# Reshaping a minibinder against a phage protein

Our target is a phage protein from Hyphomicrobiales, or possibly one domain of it. The site is a patch of short helices and loops, with a strand at its edge, where exposed leucine and aromatic side chains sit among charged ones.

Here is the target: MIEVQRVGEGDPLDFEVVVREGESETRHRVTMSDVKSKQLTAGKHTPERCLEAAFRFLLDREPKESILARFDMSVISRYFPEFEQELPRYLSRL

And here is the starting minibinder, 89 residues long: NAELAAGLREAIAELRRMAEAARDFPDFQEKLRLQERLAEKLLRRVEAGQYEAANARGESPETALAKYRERVERHRPVLYQYQYYYYNQ

Modelled complex:
Amino acid sequence: MIEVQRVGEGDPLDFEVVVREGESETRHRVTMSDVKSKQLTAGKHTPERCLEAAFRFLLDREPKESILARFDMSVISRYFPEFEQELPRYLSRL
Amino acid sequence: NAELAAGLREAIAELRRMAEAARDFPDFQEKLRLQERLAEKLLRRVEAGQYEAANARGESPETALAKYRERVERHRPVLYQYQYYYYNQ
């Protein structure tokens, strides 16, 4: 289960993401520029939906404990070069 | 489960080497240290004979080890990219 909550205003956008699996959870602080959000979603989804899709992408590939506790959205492509190509599939499943 | 423990020790050693090599890239080093700590946690349970208790999802030892080996291989080219970019400026 993935919960996304915006925790600040301004640019970059600032979020807390909670990932729960069974009795364990991890918390992540994620930033994302407005421009990057619109680029990633083609302007068709909220930043919160974008983050949910991104975390579903990550969780298909690594455990929640391996996700950095604090990062900017742009960092994902460093570890997973296919991220921007794959993200639309995850957005379509929301 | 001697094979799982030996494979985990190998993966942990490689993650440590990569994390030491990533000391100039602190967010990437943190990523590698997270993977190392997860593998160490599993290794301690395996050495204590507690793999079945740690295996709530029913993964075979072979599948668990394969996932750690794949993570090492995923991060090796990322380390190379950081090193190449940083040291060739």
């Amino acid at each position: 289960m993935i919960e996304v909550q915006r925790v600040g205003e301004g640019d970059p956008l600032d979020f807390e993401v909670v990932v729960r699996e069974g009795e364990s959870e991890t918390r992540h602080r994620v930033t994302m520029s407005d421009v990057k959000s619109k680029q990633l979603t083609a302007g068709k989804h909220t930043p919160e939906r974008c983050l949910e899709a991104a975390f579903r992408f990550l969780l298909d590939r690594e455990p929640k404990e391996s996700i950095l506790a604090r990062f900017d959205m742009s960092v994902i492509s460093r570890y997973f070069p296919e991220f921007e190509q794959e993200l639309p599939r995850y957005l379509s499943r929301l | 489960n001697a094979e799982l423990a030996a494979g985990l020790r190998e993966a942990i050693a490689e993650l440590r080497r990569m994390a030491e090599a990533a000391r100039d890239f602190p967010d990437f080093q943190e990523k590698l240290r997270l993977q190392e700590r997860l593998a160490e946690k599993l290794l301690r349970r395996v050495e204590a004979g507690q793999y079945e208790a740690a295996n709530a999802r029913g993964e075979s030892p072979e599948t668990a080890l394969a996932k750690y080996r794949e993570r090492v291989e995923r991060h090796r080219p990322v380390l190379y990219q950081y090193q190449y970019y940083y040291y060739n400026q």

Every structure and binding outcome I describe is a computer prediction, not a measurement.

At the start, the binder's second helix lies along target S66 and L68, while its third helix meets the target from R78 to E82. Both touch target Y79, and the loop between them reaches target E21. We compare each mutant with the parent sequence, meaning the best design so far.

## N1S

We begin at the binder's N-terminus, where N1 has no lasting contact with the target. With serine there, predicted binding is about the same, so we keep the parent. Serine finds no partner either, which probably explains why.

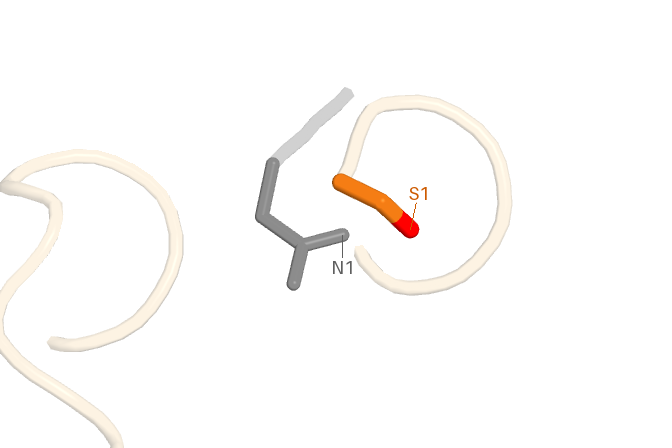
N1S has no target residue near enough to draw; in these close-ups, old side chains are gray, new ones orange and target residues blue. Throughout, dashed lines are the polar contacts of just the one model drawn; the text goes by what most predictions agree on, which may be fewer bonds.

## D27E, L38S and R74I

On helix 2, D27 grazes target L68 and Y79, and L38 rests against target E65 and S66. On helix 3, R74 lies on target F80 and forms a salt bridge with target E82.

The mutant comes out roughly level in silico and is not kept. The longer E27 reaches target L68 and V75 and pairs with target R78, S38 hydrogen-bonds to target S66, and I74 touches target P81. Elsewhere the binder adds contacts with target E21 and D60, but loses those made by its own Q35, R71 and V78. Gains and losses may simply cancel.

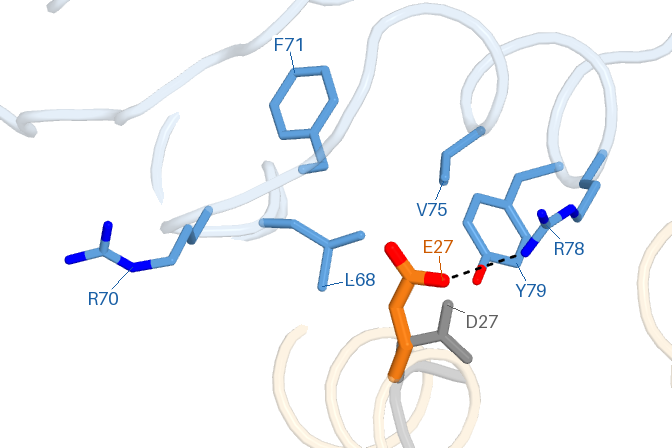
D27E, with target L68, V75, R78 and Y79.

## D27L, R57Y and R74W

Here the lightly engaged D27 becomes leucine, and aromatic rings replace loop residue R57 and helix 3's R74, which pair with target E21 and E82 respectively. The predicted loss is large, and the binder cannot be placed reliably. Taking positive charge away from those glutamates is a plausible cause.

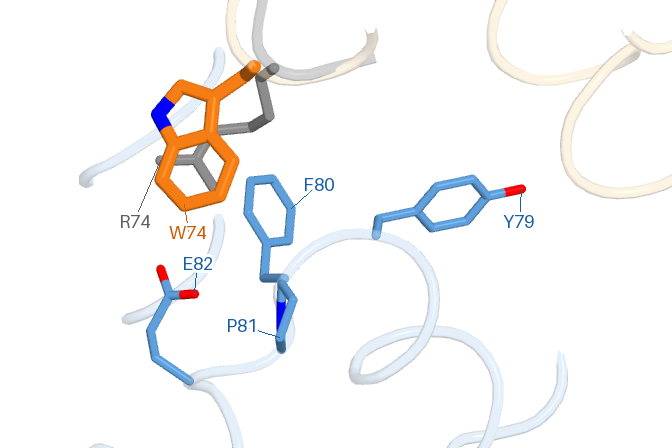
R74W, with target Y79, F80, P81 and E82.

## Q35M, L38E and V78I

On helix 2, Q35 hydrogen-bonds to target S66 and L38 leans on target E65 and S66. On helix 3, V78 touches target Y79. This mutant underperforms in silico, leaving its position uncertain. Methionine gives up the hydrogen-bonding amide, and the new glutamate may repel target E65, but we cannot separate these effects.

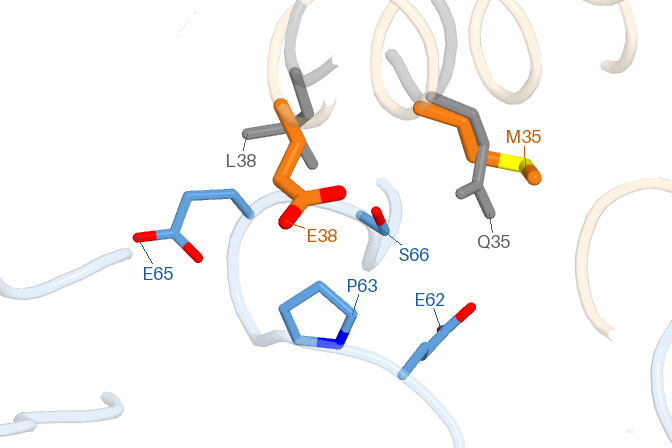
L38E and Q35M, with target E62, P63, E65 and S66.

## L38K, R57K and Y82D

Now lysines replace L38, beside target E65, and R57, the partner of target E21. On helix 3, aspartate replaces Y82, which hydrogen-bonds to target R78. We get a far poorer predicted binder, with no dependable arrangement to inspect. Lysine may not reproduce arginine's broad hydrogen-bonding group, and aspartate may lack tyrosine's reach.

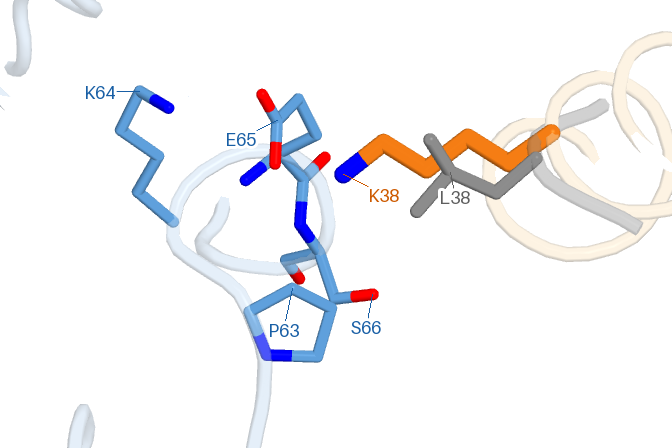
L38K laid onto the parent's pose, with target P63, K64, E65 and S66.

## F28L, K31H and L34A

These all sit on helix 2. F28 touches target Y79, and L34 covers target S66 and L68. K31 lies along target L68 and Y79, pairs with target E62 and hydrogen-bonds to the backbone of target S66.

Predicted binding falls steeply, and no clear binding mode emerges. Histidine is shorter than lysine and mostly uncharged, so it probably cannot do the same job, and alanine may leave a gap.

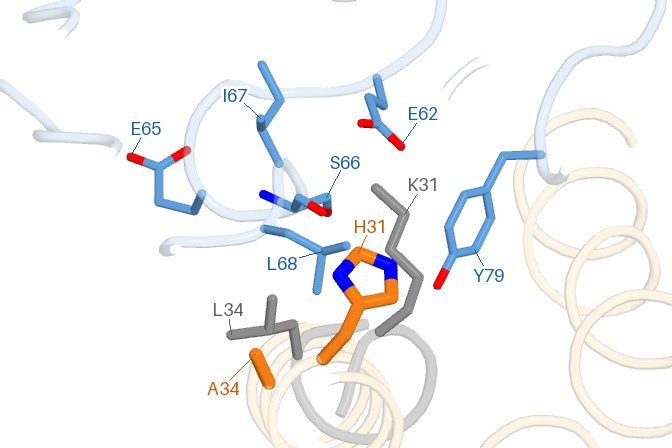
K31H and L34A, with target E62, S66, L68 and Y79.

## L34F

This time only L34 changes, putting a ring where leucine meets target S66 and L68. That alone brings a large predicted loss. There are no trustworthy contacts to read, but I suspect this spot cannot accommodate a broad, rigid side chain.

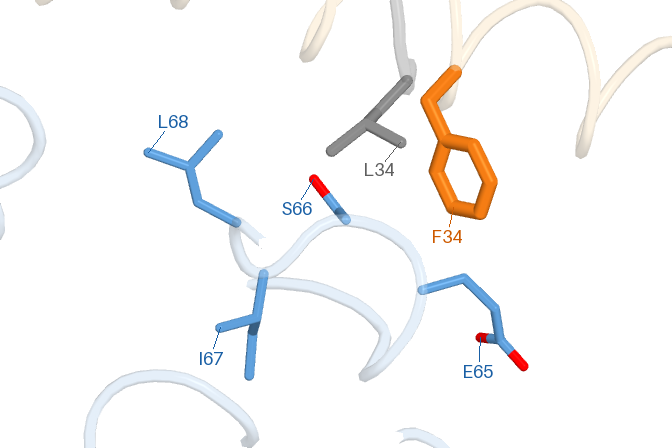
L34F, with target E65, S66, I67 and L68.

## D27N, F28L and E30L

Near the start of helix 2, D27 brushes target L68 and Y79, F28 rests on that same tyrosine, and E30 lies against the leucine. The mutant underperforms badly in silico and finds no settled position. Removing two acidic groups could disturb the interface or the helix itself, since negative charge tends to stabilize a helix's first turn.

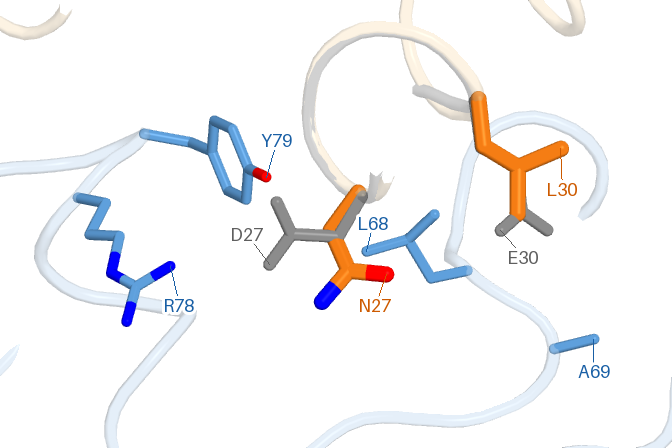
D27N and E30L laid onto the parent's pose, with target L68, A69, R78 and Y79.

## E30D

Next, E30 keeps its charge but loses one methylene from the side chain that touches target L68. The result is a much poorer predicted binder, whose placement is unresolved. Charge alone is evidently insufficient. Glutamate's length may matter for covering the leucine, and aspartate is also less comfortable in a helix.

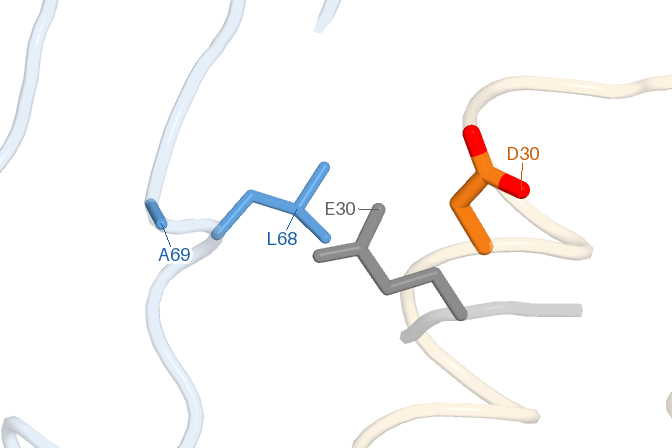
E30D, with target L68 and A69.

## D27M, Q35T and R57N

These changes involve D27 at the rim of the interface, Q35 with its hydrogen bond to target S66, and R57 with its salt bridge to target E21. We see a predicted loss, without a convincing complex. Asparagine cannot form that salt bridge and threonine may be poorly shaped for the hydrogen bond, so either could contribute.

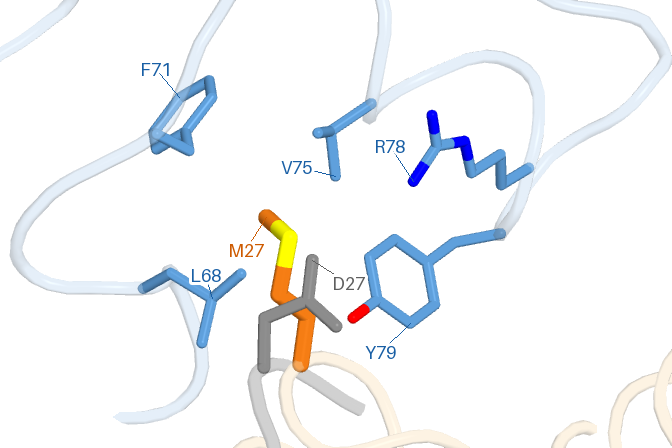
D27M, with target L68, F71, V75, R78 and Y79.

## F28L, L34Y and R71Y

In the parent, F28 meets target Y79, L34 meets target S66 and L68, and helix 3's R71 rests on target P63. In silico, the mutant falls far behind, and its contacts cannot be assigned. That fits the idea that a ring is too bulky at binder position 34, though the other changes may share the blame.

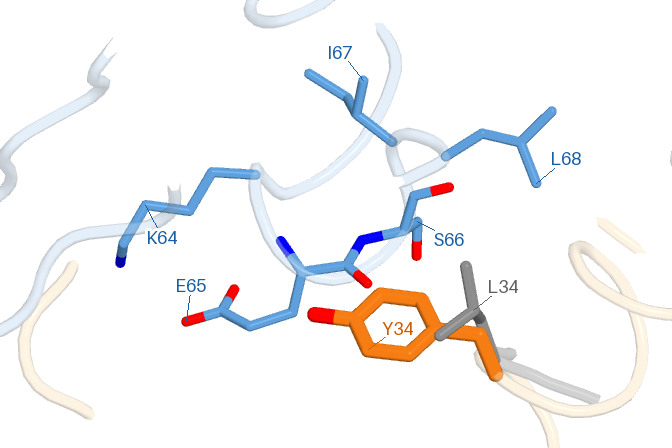
L34Y laid onto the parent's pose, with target E65, S66, I67 and L68.

## H75L, P77K and Y85E

We move to helix 3, where H75 touches target Y79, while P77 and Y85 have no regular partner. This mutant outperforms the parent in silico, and all three changes are carried forward.

E85 now forms a salt bridge with target R78, which also gains contact with binder V78 but loses its hydrogen bond to binder Y82. Neither L75 nor K77 holds a steady contact here. The new charge pair may help, and so may removing a proline from a helix.

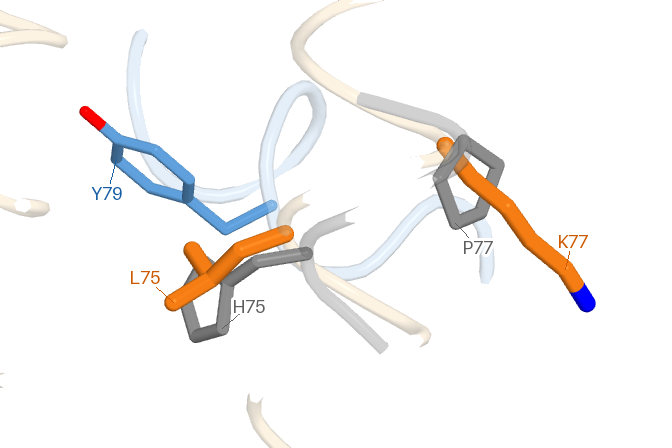
H75L and P77K, with target Y79.

## K31V, Q35N and Q81S

In the new parent, K31 still engages target E62, S66, L68 and Y79. Q35 hydrogen-bonds to target S66, and Q81 on helix 3 skims target R78. The changes give a large predicted loss.

V31 keeps the nonpolar contacts with target L68 and Y79, but loses the salt bridge and backbone hydrogen bond. N35 and S81 only graze their partners. My inference is that lysine's charged tip matters.

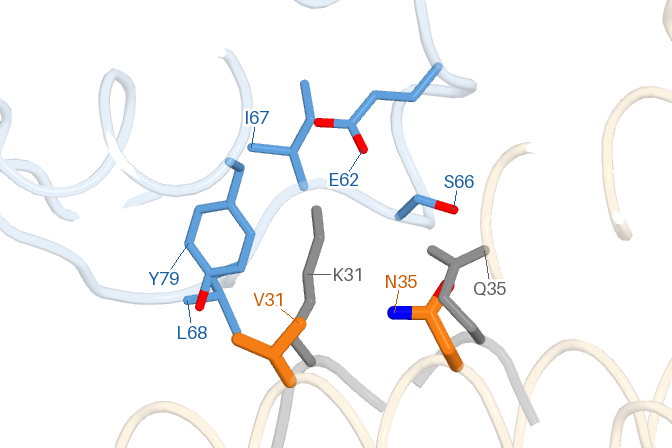
K31V and Q35N, with target E62, S66, L68 and Y79.

## Q35N

Now take Q35N by itself, shortening the side chain that hydrogen-bonds to target S66. It gives a better predicted binder, which becomes the parent sequence.

N35 bonds to the same serine, so the contacts do not explain the gain, although a shorter side chain may cost less to hold still. The previous mutant's loss now points more strongly to K31V, with Q81S not ruled out.

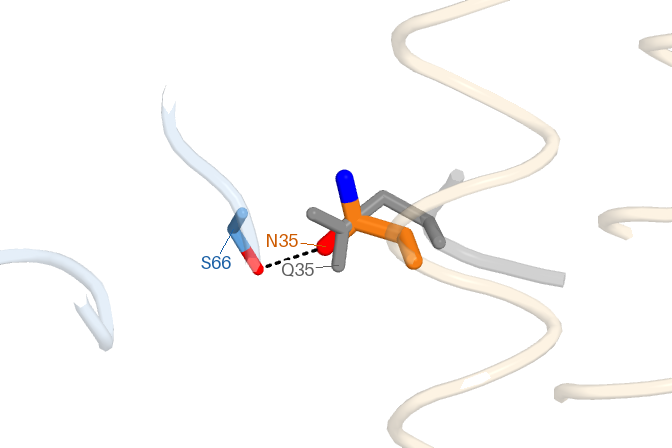
Q35N, with target S66.

## E10R, F28L and Y68L

E10 on helix 1 and Y68 on helix 3 make no sustained contact with the target, while F28 sits against target Y79. Together these changes deliver a large predicted gain, and all three join the parent.

L28 still touches target Y79, and its backbone now hydrogen-bonds to it, as does binder D27. Binder E30 bonds to the backbone of target A69, and binder L38 settles against target E65. Meanwhile, binder L34 loses target L68 and binder V78 loses target R78.

Perhaps the smaller leucine lets helix 2 seat more closely. But F28L also appears in three heavy predicted losses, with other companions and an earlier parent. Binder R10 and L68, though still without target partners, could be helping through the fold.

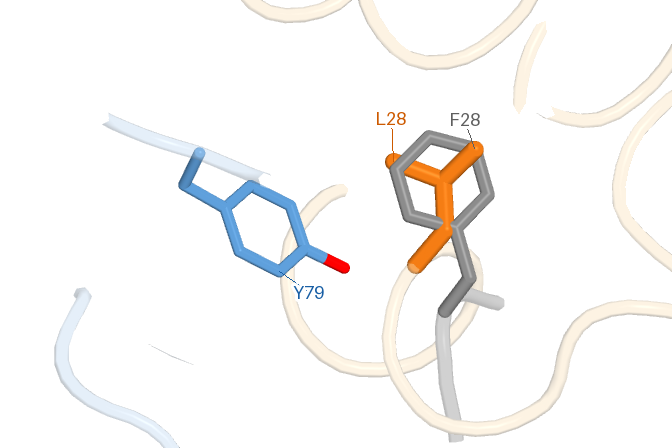
F28L, with target Y79.

## L28M, K31N and R74Y

All three old residues meet target Y79. K31 also ties into target E62, S66 and L68, and R74 into target F80 and E82. This mutant is a far poorer predicted binder, with no well-defined position on the target. Neutral replacements cannot keep the salt bridges to those glutamates, which seems the likeliest reason.

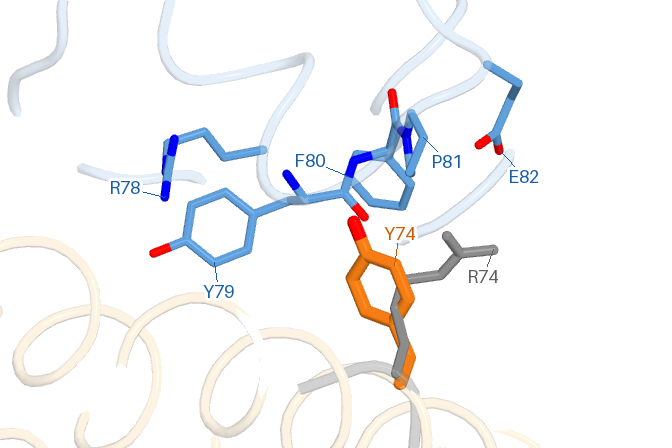
R74Y laid onto the parent's pose, with target Y79, F80, P81 and E82.

## K31W, A56H and E85I

Here tryptophan replaces K31, the partner of target E62. Histidine replaces loop residue A56, which brushes target E21 and G22, and isoleucine replaces E85, the partner of target R78. The mutant underperforms by a wide margin in silico, so the parent stands.

W31 keeps the backbone bond to target S66 and spreads over target L68, V75 and Y79, while H56 hydrogen-bonds to target E21. However, the salt bridges to target E62 and R78 disappear, as do bonds from binder E30 and R74 to the target backbone. The added contacts apparently cannot make up for the lost ones.

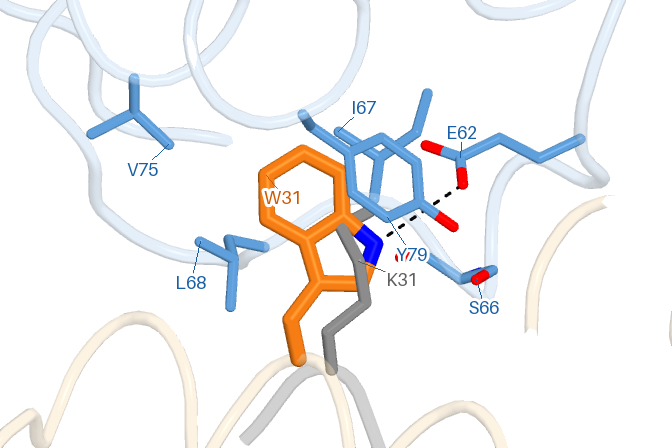
K31W, with target E62, S66, L68, V75 and Y79.

## The resulting design

The best design overall carries E10R, F28L, Q35N, Y68L, H75L, P77K and Y85E. It far outperforms the start in silico, and its interface is predicted with confidence.

Its sequence is: NAELAAGLRRAIAELRRMAEAARDFPDLQEKLRLNERLAEKLLRRVEAGQYEAANARGESPETALAKLRERVERLRKVLYQYQYEYYNQ

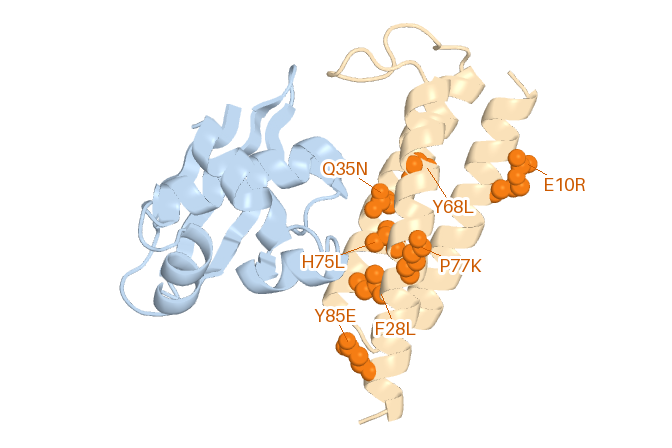
The whole final complex, with the target pale blue, the binder pale orange and side chains that differ from the start as orange spheres.

## What this target wants from a binder

The predictions favor a nonpolar center secured by polar bonds. In the final model, binder L28, K31, L75 and V78 surround target Y79, while binder D27 and the backbone of binder L28 hydrogen-bond to it. Lysine looks especially well suited to binder position 31, offering a hydrocarbon stem to target L68 and Y79 and a charged tip to target E62. Every mutant replacing it suffers a large predicted loss, though none changes it alone.

Single changes give the clearest advice for helix 2. The predictions prefer glutamate to aspartate at 30, leucine to phenylalanine at 34, and asparagine to glutamine at 35.

Around the edge, they favor complementary charges: binder R57 for target E21, binder R74 for target E82, and binder E85 for target R78. Position 74 may have some latitude, since one mutant with isoleucine there holds level. Keeping proline out of position 77 may also help.

What the predictions discourage is stripping several of those charges at once, shortening binder E30, putting a ring at binder position 34, or trading the charge of binder K31 for nonpolar contact.